The target is a carboxypeptidase regulatory-like domain-containing protein from Nitrospirota.

Target sequence: MKLKNMFWVALVLAIPANVFAYGEGGSGTGICQKLHFDDFTPANHSEVAQHSGFSFFATGAIYPNGIKVTVRGQSVPVTVTAHKDGYKVTGKLPEIPSGGYAKVNIEARGVNQCEVTGGWLLKVNQ

Starting minibinder: SLIERARDPLRWARENPADVEDLADNGADEVVEYLEKDLGVRDAKRLKSRIYRRVLRRFRRAIAAQ

Structure prediction before any mutation:
């Protein structure tokens, strides 16, 4: 269990148990759960300069030409490079207000019509 | 306690009220990841919008209480 996840889990303790009951489905497949993004660089919650470069890894069952990255509602062009077992995706932050947080949002599709989302948070230096 | 561990996200929201939606979106992603990877909940991404609204509401209440 990642240490940072415990902070957010503490916030969800106020969520009624019936929210989780809606998600208890036996209809889902395991393959879509294996499609993910990782190796977020810079790391989640890092402080970065304006226009900082970023990268992440997408598992090989994700369709590389369908990867879409947005930051604060702006599309961000990315370069996708094939690697063993997946793809390295590299881009550059758009201008963010100094001292502000920006979520890097990732959307993609993969095999079996899976829809995959992810992302992480960066803070832009003053 | 889990309440003490929640202090960092609430502090981030109080210190950065203009960014509260991005903070809540990131927090919802972290919880979905926890549900899927640590608790084995299948298809937990379907819960993200509900988790997001709860986190965002909690953040907005914390900001308003200052």

All structures and binding effects here were computed rather than measured, so they may be mistaken.

Grafting arginine 50 to isoleucine onto the starting design left its predicted grip on the target about the same. Arg50, in the binder's fourth helix, had only grazed target Val19 and Tyr22, and isoleucine made no lasting contact. Binder Leu35 and Ile51 also came away from target Phe20 and Ile15, apparently at little cost. The starting design remained the current lead.

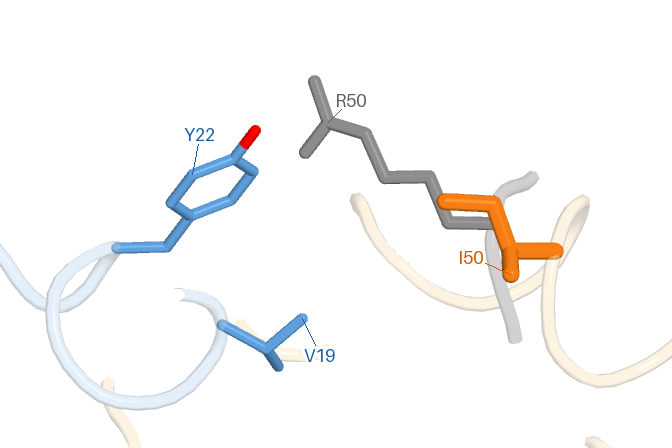
Arginine 50 to isoleucine, with the old side chain in gray, the new one in orange, and target Val19 and Tyr22 in blue. Here and below, any dashes link polar atoms that lie close in one sampled model; the description keeps to bonds found in a majority of the models.

Arginine 5 to leucine was modeled next, and it appeared to leave binding essentially unaffected. Neither side chain at this first-helix position held a steady contact with the target, which may be why trading a charge for a hydrocarbon mattered so little in this background. Arg5 stayed.

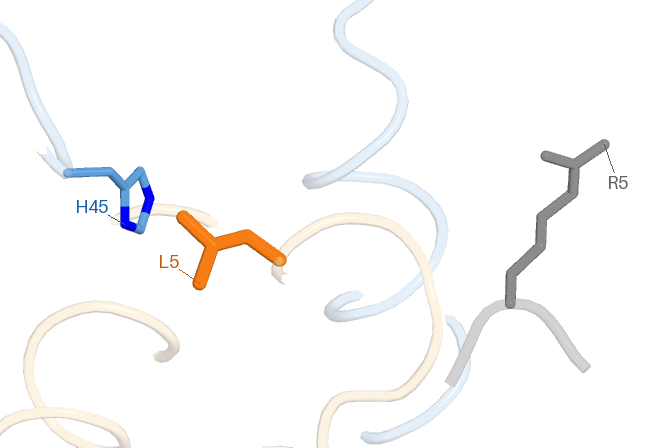
Arginine 5 to leucine near target His45, with the old binder laid onto the new pose.

Predicted binding strength for the asparagine 16 to histidine variant seemed higher than for the current lead. Both residues lay against target Tyr101 from the loop between the binder's second and third helices, but a flat imidazole ring plausibly suited that aromatic neighbor better than a small amide. Binder Asn26 also gained a hydrogen bond to target Asn44. This variant became the current lead.

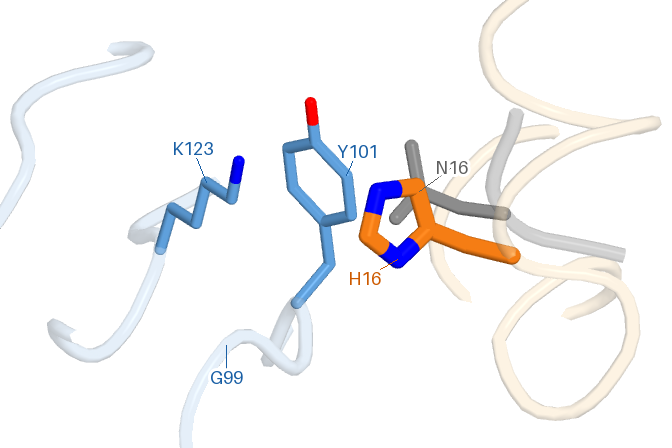
Asparagine 16 to histidine, with target Gly99, Tyr101 and Lys123.

With alanine 6 to tyrosine, the binder's computed affinity rose. Alanine had scarcely reached target Phe7 from the first helix, whereas tyrosine rested against target Lys4, Phe7 and His45 and hydrogen-bonded to His45. Its large ring and polar tip probably suited this mixed surface.

Elsewhere, binder Arg5 gained a hydrogen bond to target Tyr101, and binder Arg7 and Trp12 met target Phe7 and Leu121, respectively, although binder Glu30 left target Trp8. Tyr6 joined His16 in the current lead.

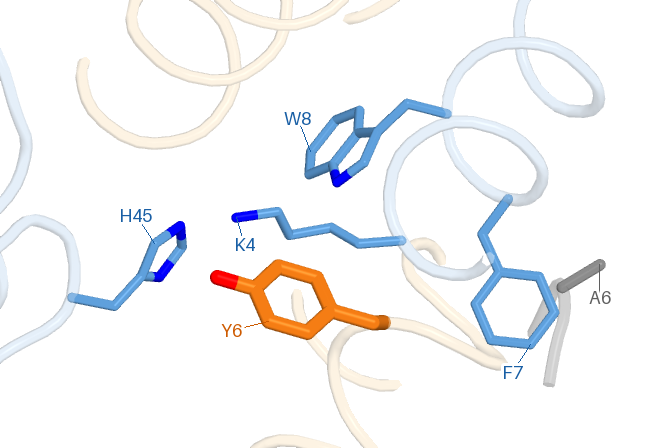
Alanine 6 to tyrosine among target Lys4, Phe7, Trp8 and His45, with the old binder laid onto the new pose.

Introducing aspartate 8 to tryptophan greatly loosened the predicted grip. Asp8 sat in the loop after the binder's first helix and only brushed target Phe7. The variant had no reliable bound arrangement, so contacts could not explain the loss. The indole may have been too bulky, or the aspartate may have helped shape the turn. Asp8 was kept.

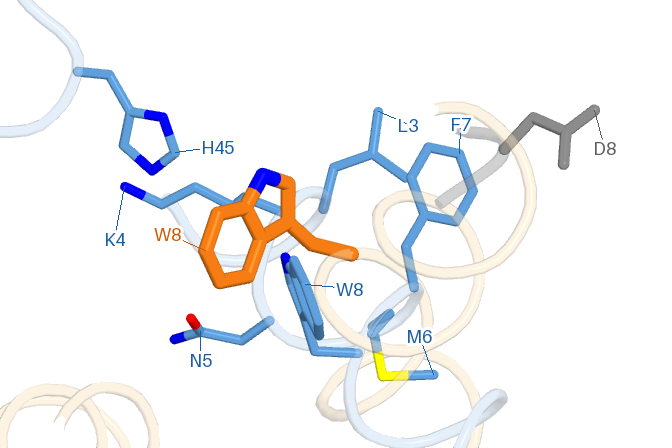
Aspartate 8 to tryptophan laid onto the earlier design's pose, with target Leu3 through Trp8 and His45.

When aspartate 22 to tyrosine was modeled, it appeared to impair binding severely. From the binder's third helix, Asp22 had formed a salt bridge with target Arg72, lain against Ala102 and Lys103, and hydrogen-bonded to the Lys103 backbone. The variant could not be placed on the target with confidence and was dropped. A large neutral ring was presumably a poor replacement for a compact acid between basic residues.

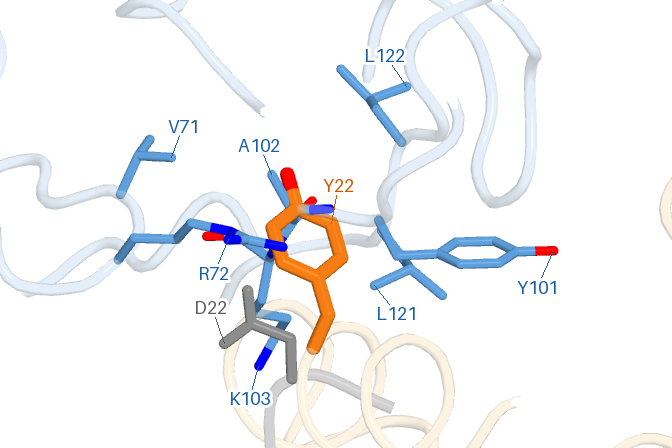
Aspartate 22 to tyrosine laid onto the earlier design's pose, with target Arg72, Tyr101, Ala102 and Lys103.

Binding for the asparagine 26 to glutamine variant was predicted to be far weaker than for the current lead. Binder Asn26, also in the third helix, had hydrogen-bonded to target Asn44 while touching Lys103 and Leu121. Glutamine bonded to target Lys103 instead and added contact with Trp120, while binder Asp22 and Val55 lost target Ala102 and Leu11. The longer amide seemed to fit this spot poorly, and Asn26 stayed.

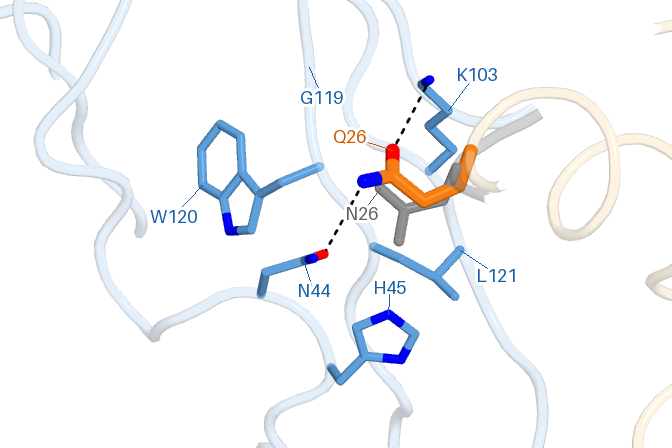
Asparagine 26 to glutamine, with target Asn44, Lys103, Trp120 and Leu121.

With glutamate 30 to arginine, expected affinity fell sharply. Binder Glu30, a helical turn beyond Asn26, had hydrogen-bonded to target Asn44 and His45, and no trustworthy pose emerged for the variant. Replacing a negative hydrogen-bond acceptor with a longer, positive donor likely broke that pairing, and the substitution was discarded.

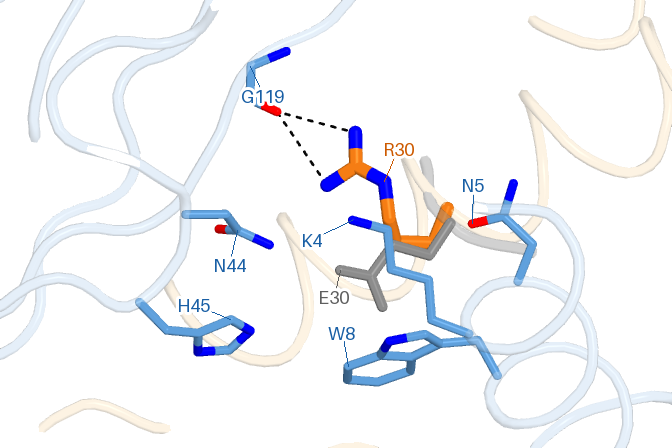
Glutamate 30 to arginine, with target Lys4, Trp8, Asn44 and His45.

Putting aspartate 19 to isoleucine into the current lead weakened its modeled hold drastically. Early in the binder's third helix, Asp19 had made a salt bridge with target Arg72, nestled against Gly100 and Tyr101, and hydrogen-bonded to the Tyr101 backbone. Isoleucine can supply neither polar interaction, which probably explained why its placement became uncertain. Asp19 was retained.

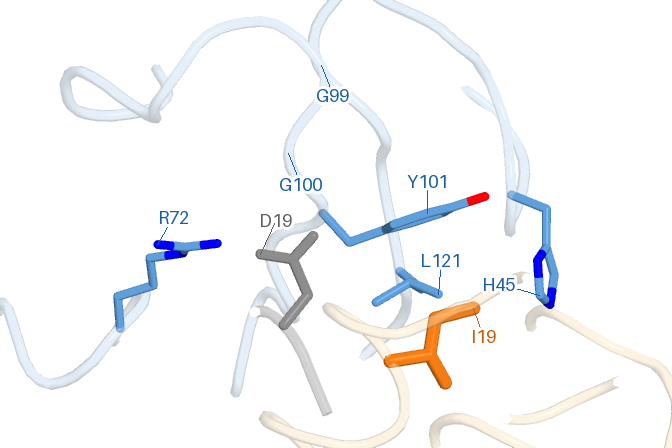
Aspartate 19 to isoleucine laid onto the earlier design's pose, with target Arg72, Gly100 and Tyr101.

The next substitution modeled was lysine 45 to leucine, and it appeared to impair binding. Both side chains merely skimmed target Thr117 from the fourth helix, so local contacts explained little, though binder Val55 lost its contact with target Leu11. Leucine may have been ill suited to a position with so little to bury it against. The current lead stood.

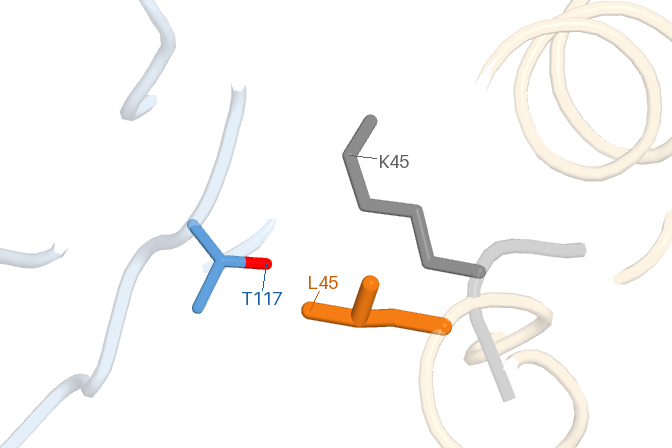
Lysine 45 to leucine beside target Thr117.

Computed binding strength for the glycine 27 to isoleucine variant was lower than for the current lead. Gly27, in the binder's third helix, had been just within reach of target Trp8. Isoleucine found no stable partner, and the binder shifted: its Arg5 traded the hydrogen bond to target Tyr101 for contact with His45, while its Tyr6 and Arg7 left target Lys4 and Phe7. There may have been no room for a branched side chain, and glycine stayed.

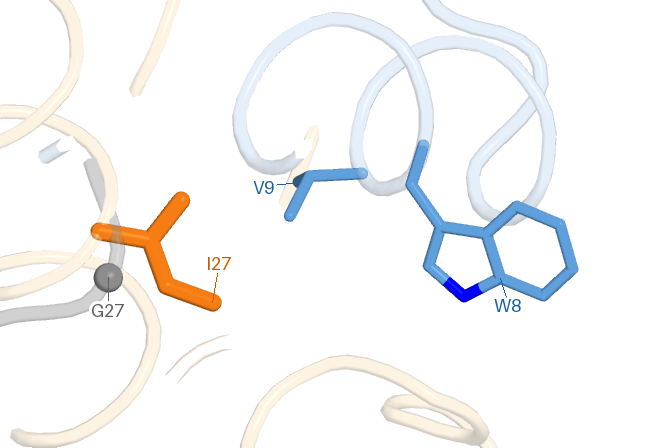
Glycine 27 to isoleucine, with target Trp8 and Val9.

With leucine 23 to isoleucine, predicted affinity rose a great deal. In the binder's third helix, Leu23 had touched target Tyr101 and Leu121, while Ile23 kept only Tyr101, so the contacts did not account for the gain. Branching closer to the backbone might have improved the fit against the ring or within the binder itself. Ile23 was carried forward with Tyr6 and His16.

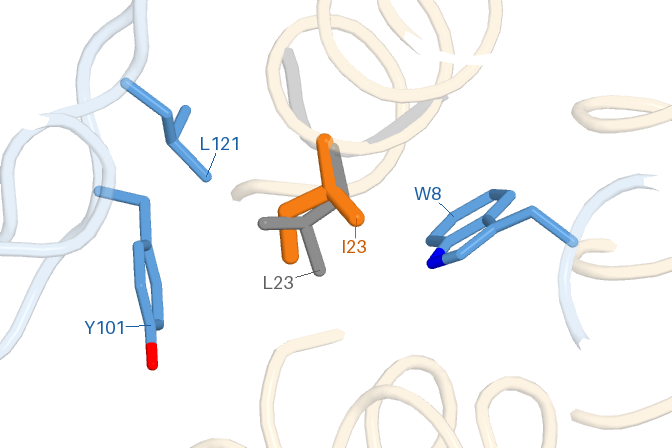
Leucine 23 to isoleucine, with target Trp8, Tyr101 and Leu121.

Grafting aspartate 43 to serine onto this new lead left its expected grip roughly unchanged. Asp43, in the loop before the binder's fourth helix, had made only glancing contact with target Gln33, and serine was similarly marginal against Gly23 and Gln33. Binder Val41 picked up target Phe20 without evident benefit, and the substitution was not kept.

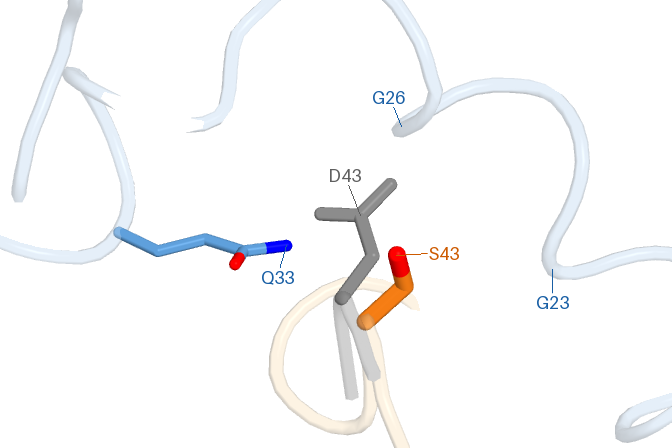
Aspartate 43 to serine, with target Gly23, Gly26 and Gln33.

In the model, asparagine 26 to aspartate appeared to damage binding badly. Binder Asn26 had been hydrogen-bonded to target Asn44 and tucked against Lys103, Trp120 and Leu121. Aspartate, despite its similar size, gave no dependable pose and was rejected. Together with the glutamine result, this suggested that the site needed both asparagine's length and its neutral amide, even with a target lysine nearby.

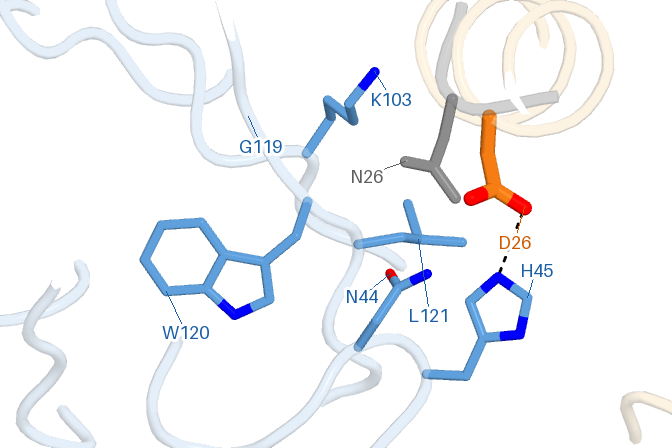
Asparagine 26 to aspartate, with target Asn44, Lys103, Trp120 and Leu121.

Modeled binding for the lysine 45 to glutamine variant seemed weaker than for the current lead. Where lysine had hardly met target Thr117, glutamine hydrogen-bonded to its backbone and leaned on target Val116, and binder Val41 reached target Gln33. These added contacts did not explain the decline. Since leucine and glutamine both removed a positive charge, that charge may have been useful, and Lys45 stayed.

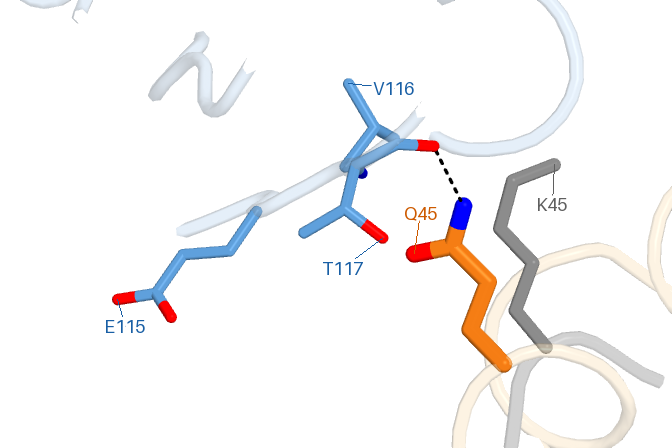
Lysine 45 to glutamine, with target Glu115, Val116 and Thr117.

With leucine 47 to histidine, computed affinity dropped steeply. Either residue touched target Val19 from the fourth helix, but polar imidazole was probably a poorer partner for valine. Farther away, binder Arg5 and Tyr6 lost their hydrogen bonds to target Tyr101 and His45, and binder Asp22 left target Ala102. New packing of binder Pro9, Glu30 and Val31 along the target's helix did not compensate, so Leu47 remained.

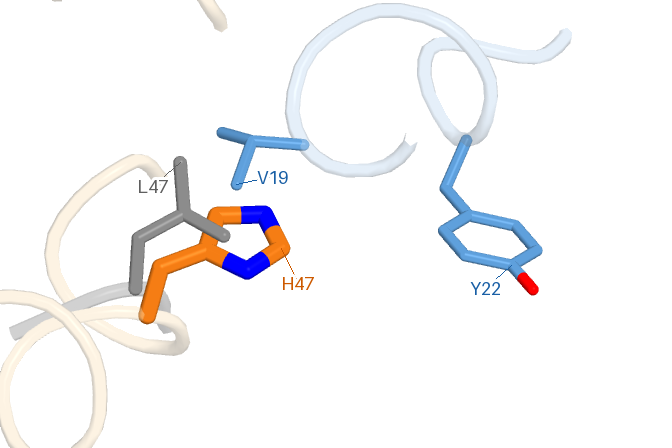
Leucine 47 to histidine, with target Val19 and Tyr22.

Adding aspartate 22 to glutamine to the current lead greatly loosened its predicted grip. Glutamine preserved the hydrogen bond to the target's Lys103 backbone and lay against Arg72, Tyr101 and Lys103, but the salt bridge to Arg72 was gone. As with tyrosine at this position, losing the negative charge was the likeliest cause. Asp22 was kept.

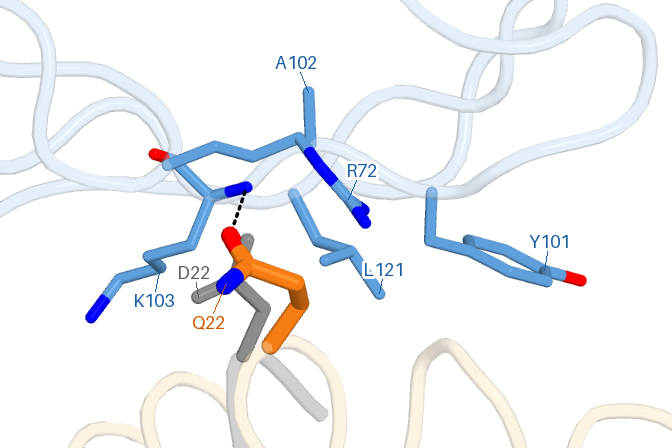
Aspartate 22 to glutamine, with target Arg72, Tyr101, Ala102 and Lys103.

Modeling arginine 58 to tyrosine suggested that it impaired binding. Arg58, in the binder's fourth helix, had rested on target Leu11 and hydrogen-bonded to its backbone. Tyrosine touched target Phe7 and Leu11 without that bond, and the pose moved. Binder Val41 gained target Phe20, but binder Leu2 and Tyr6 lost their packing with target His45 and Trp8, and binder Arg5 lost its bond to target Tyr101. Arg58 may have helped keep the binder aligned, and it stayed.

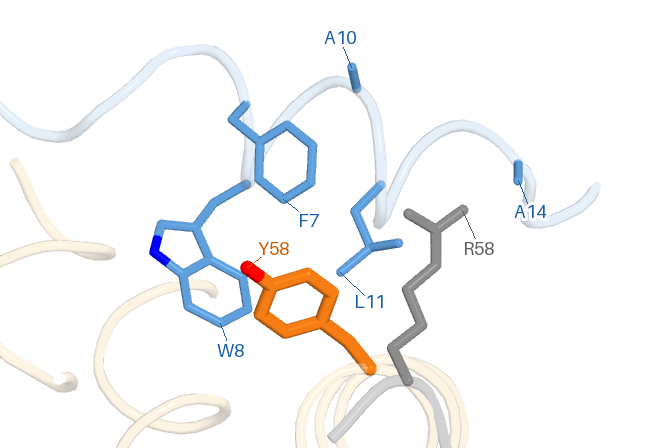
Arginine 58 to tyrosine, with target Phe7, Trp8 and Leu11.

Predicted binding strength for the aspartate 43 to asparagine variant seemed about level with the current lead. Both loop residues only grazed target Gln33, and binder Val41 again met target Phe20. Like the serine result, this implied that charge mattered little here, and the current lead was unchanged.

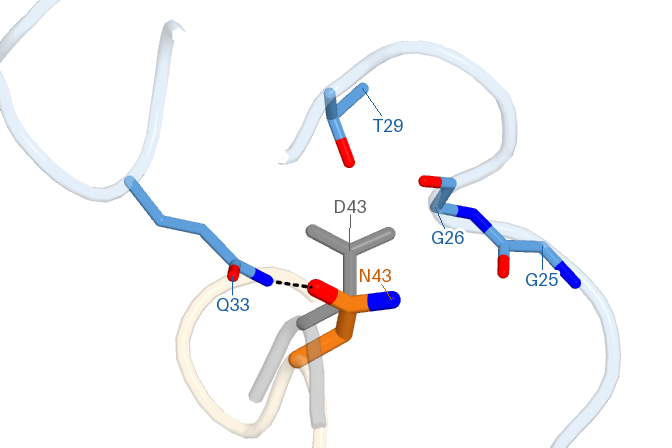
Aspartate 43 to asparagine, with target Gly25, Gly26, Thr29 and Gln33.

The best design overall combined alanine 6 to tyrosine, asparagine 16 to histidine and leucine 23 to isoleucine, and was predicted to bind far better than the starting design.

Final sequence: SLIERYRDPLRWAREHPADVEDIADNGADEVVEYLEKDLGVRDAKRLKSRIYRRVLRRFRRAIAAQ

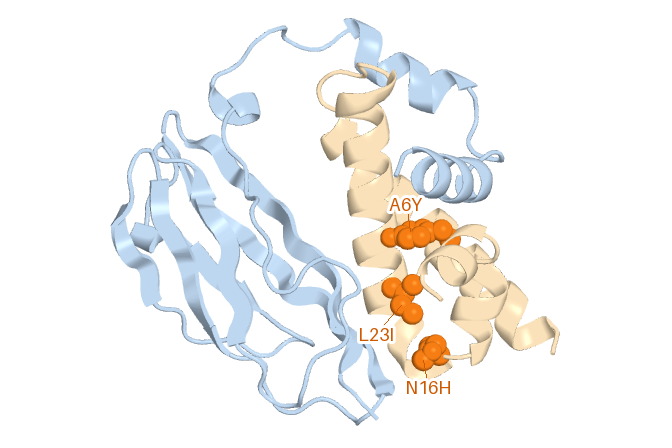
The whole final complex, with the target in pale blue, the binder in pale orange, and binder Tyr6, His16 and Ile23 as orange spheres.

For this target, the predictions favored a closely matched polar face on the binder's third helix. That meant aspartates at 19 and 22 to pair with target Arg72 and the nearby strand backbone, a short neutral amide at 26 for target Asn44, and glutamate at 30 for target Asn44 and His45. Binder Asp25 and Asp29 also formed salt bridges with target Lys103, though neither was varied.

Around that face, the models preferred histidine at 16 and isoleucine at 23 against target Tyr101, and a hydrogen-bonding aromatic at 6 beside target His45. The target's hydrophobic helical surface was met by an aliphatic residue at binder position 47 against Val19 and an arginine at 58 reaching the Leu11 backbone, with the binder's untested Pro9, Trp12, Val55 and Phe59 covering target Trp8.

The predictions argued against removing the acids at binder positions 19, 22 and 30, lengthening or charging residue 26, adding bulk at 8 or 27, neutralizing 45 or 58, and placing a polar ring at 47. Positions 43 and 50 tolerated what was tried, as did position 5 before it engaged the target. Extra contacts alone were a poor guide to predicted binding, which seemed to depend more on matching charge, length and shape to each site.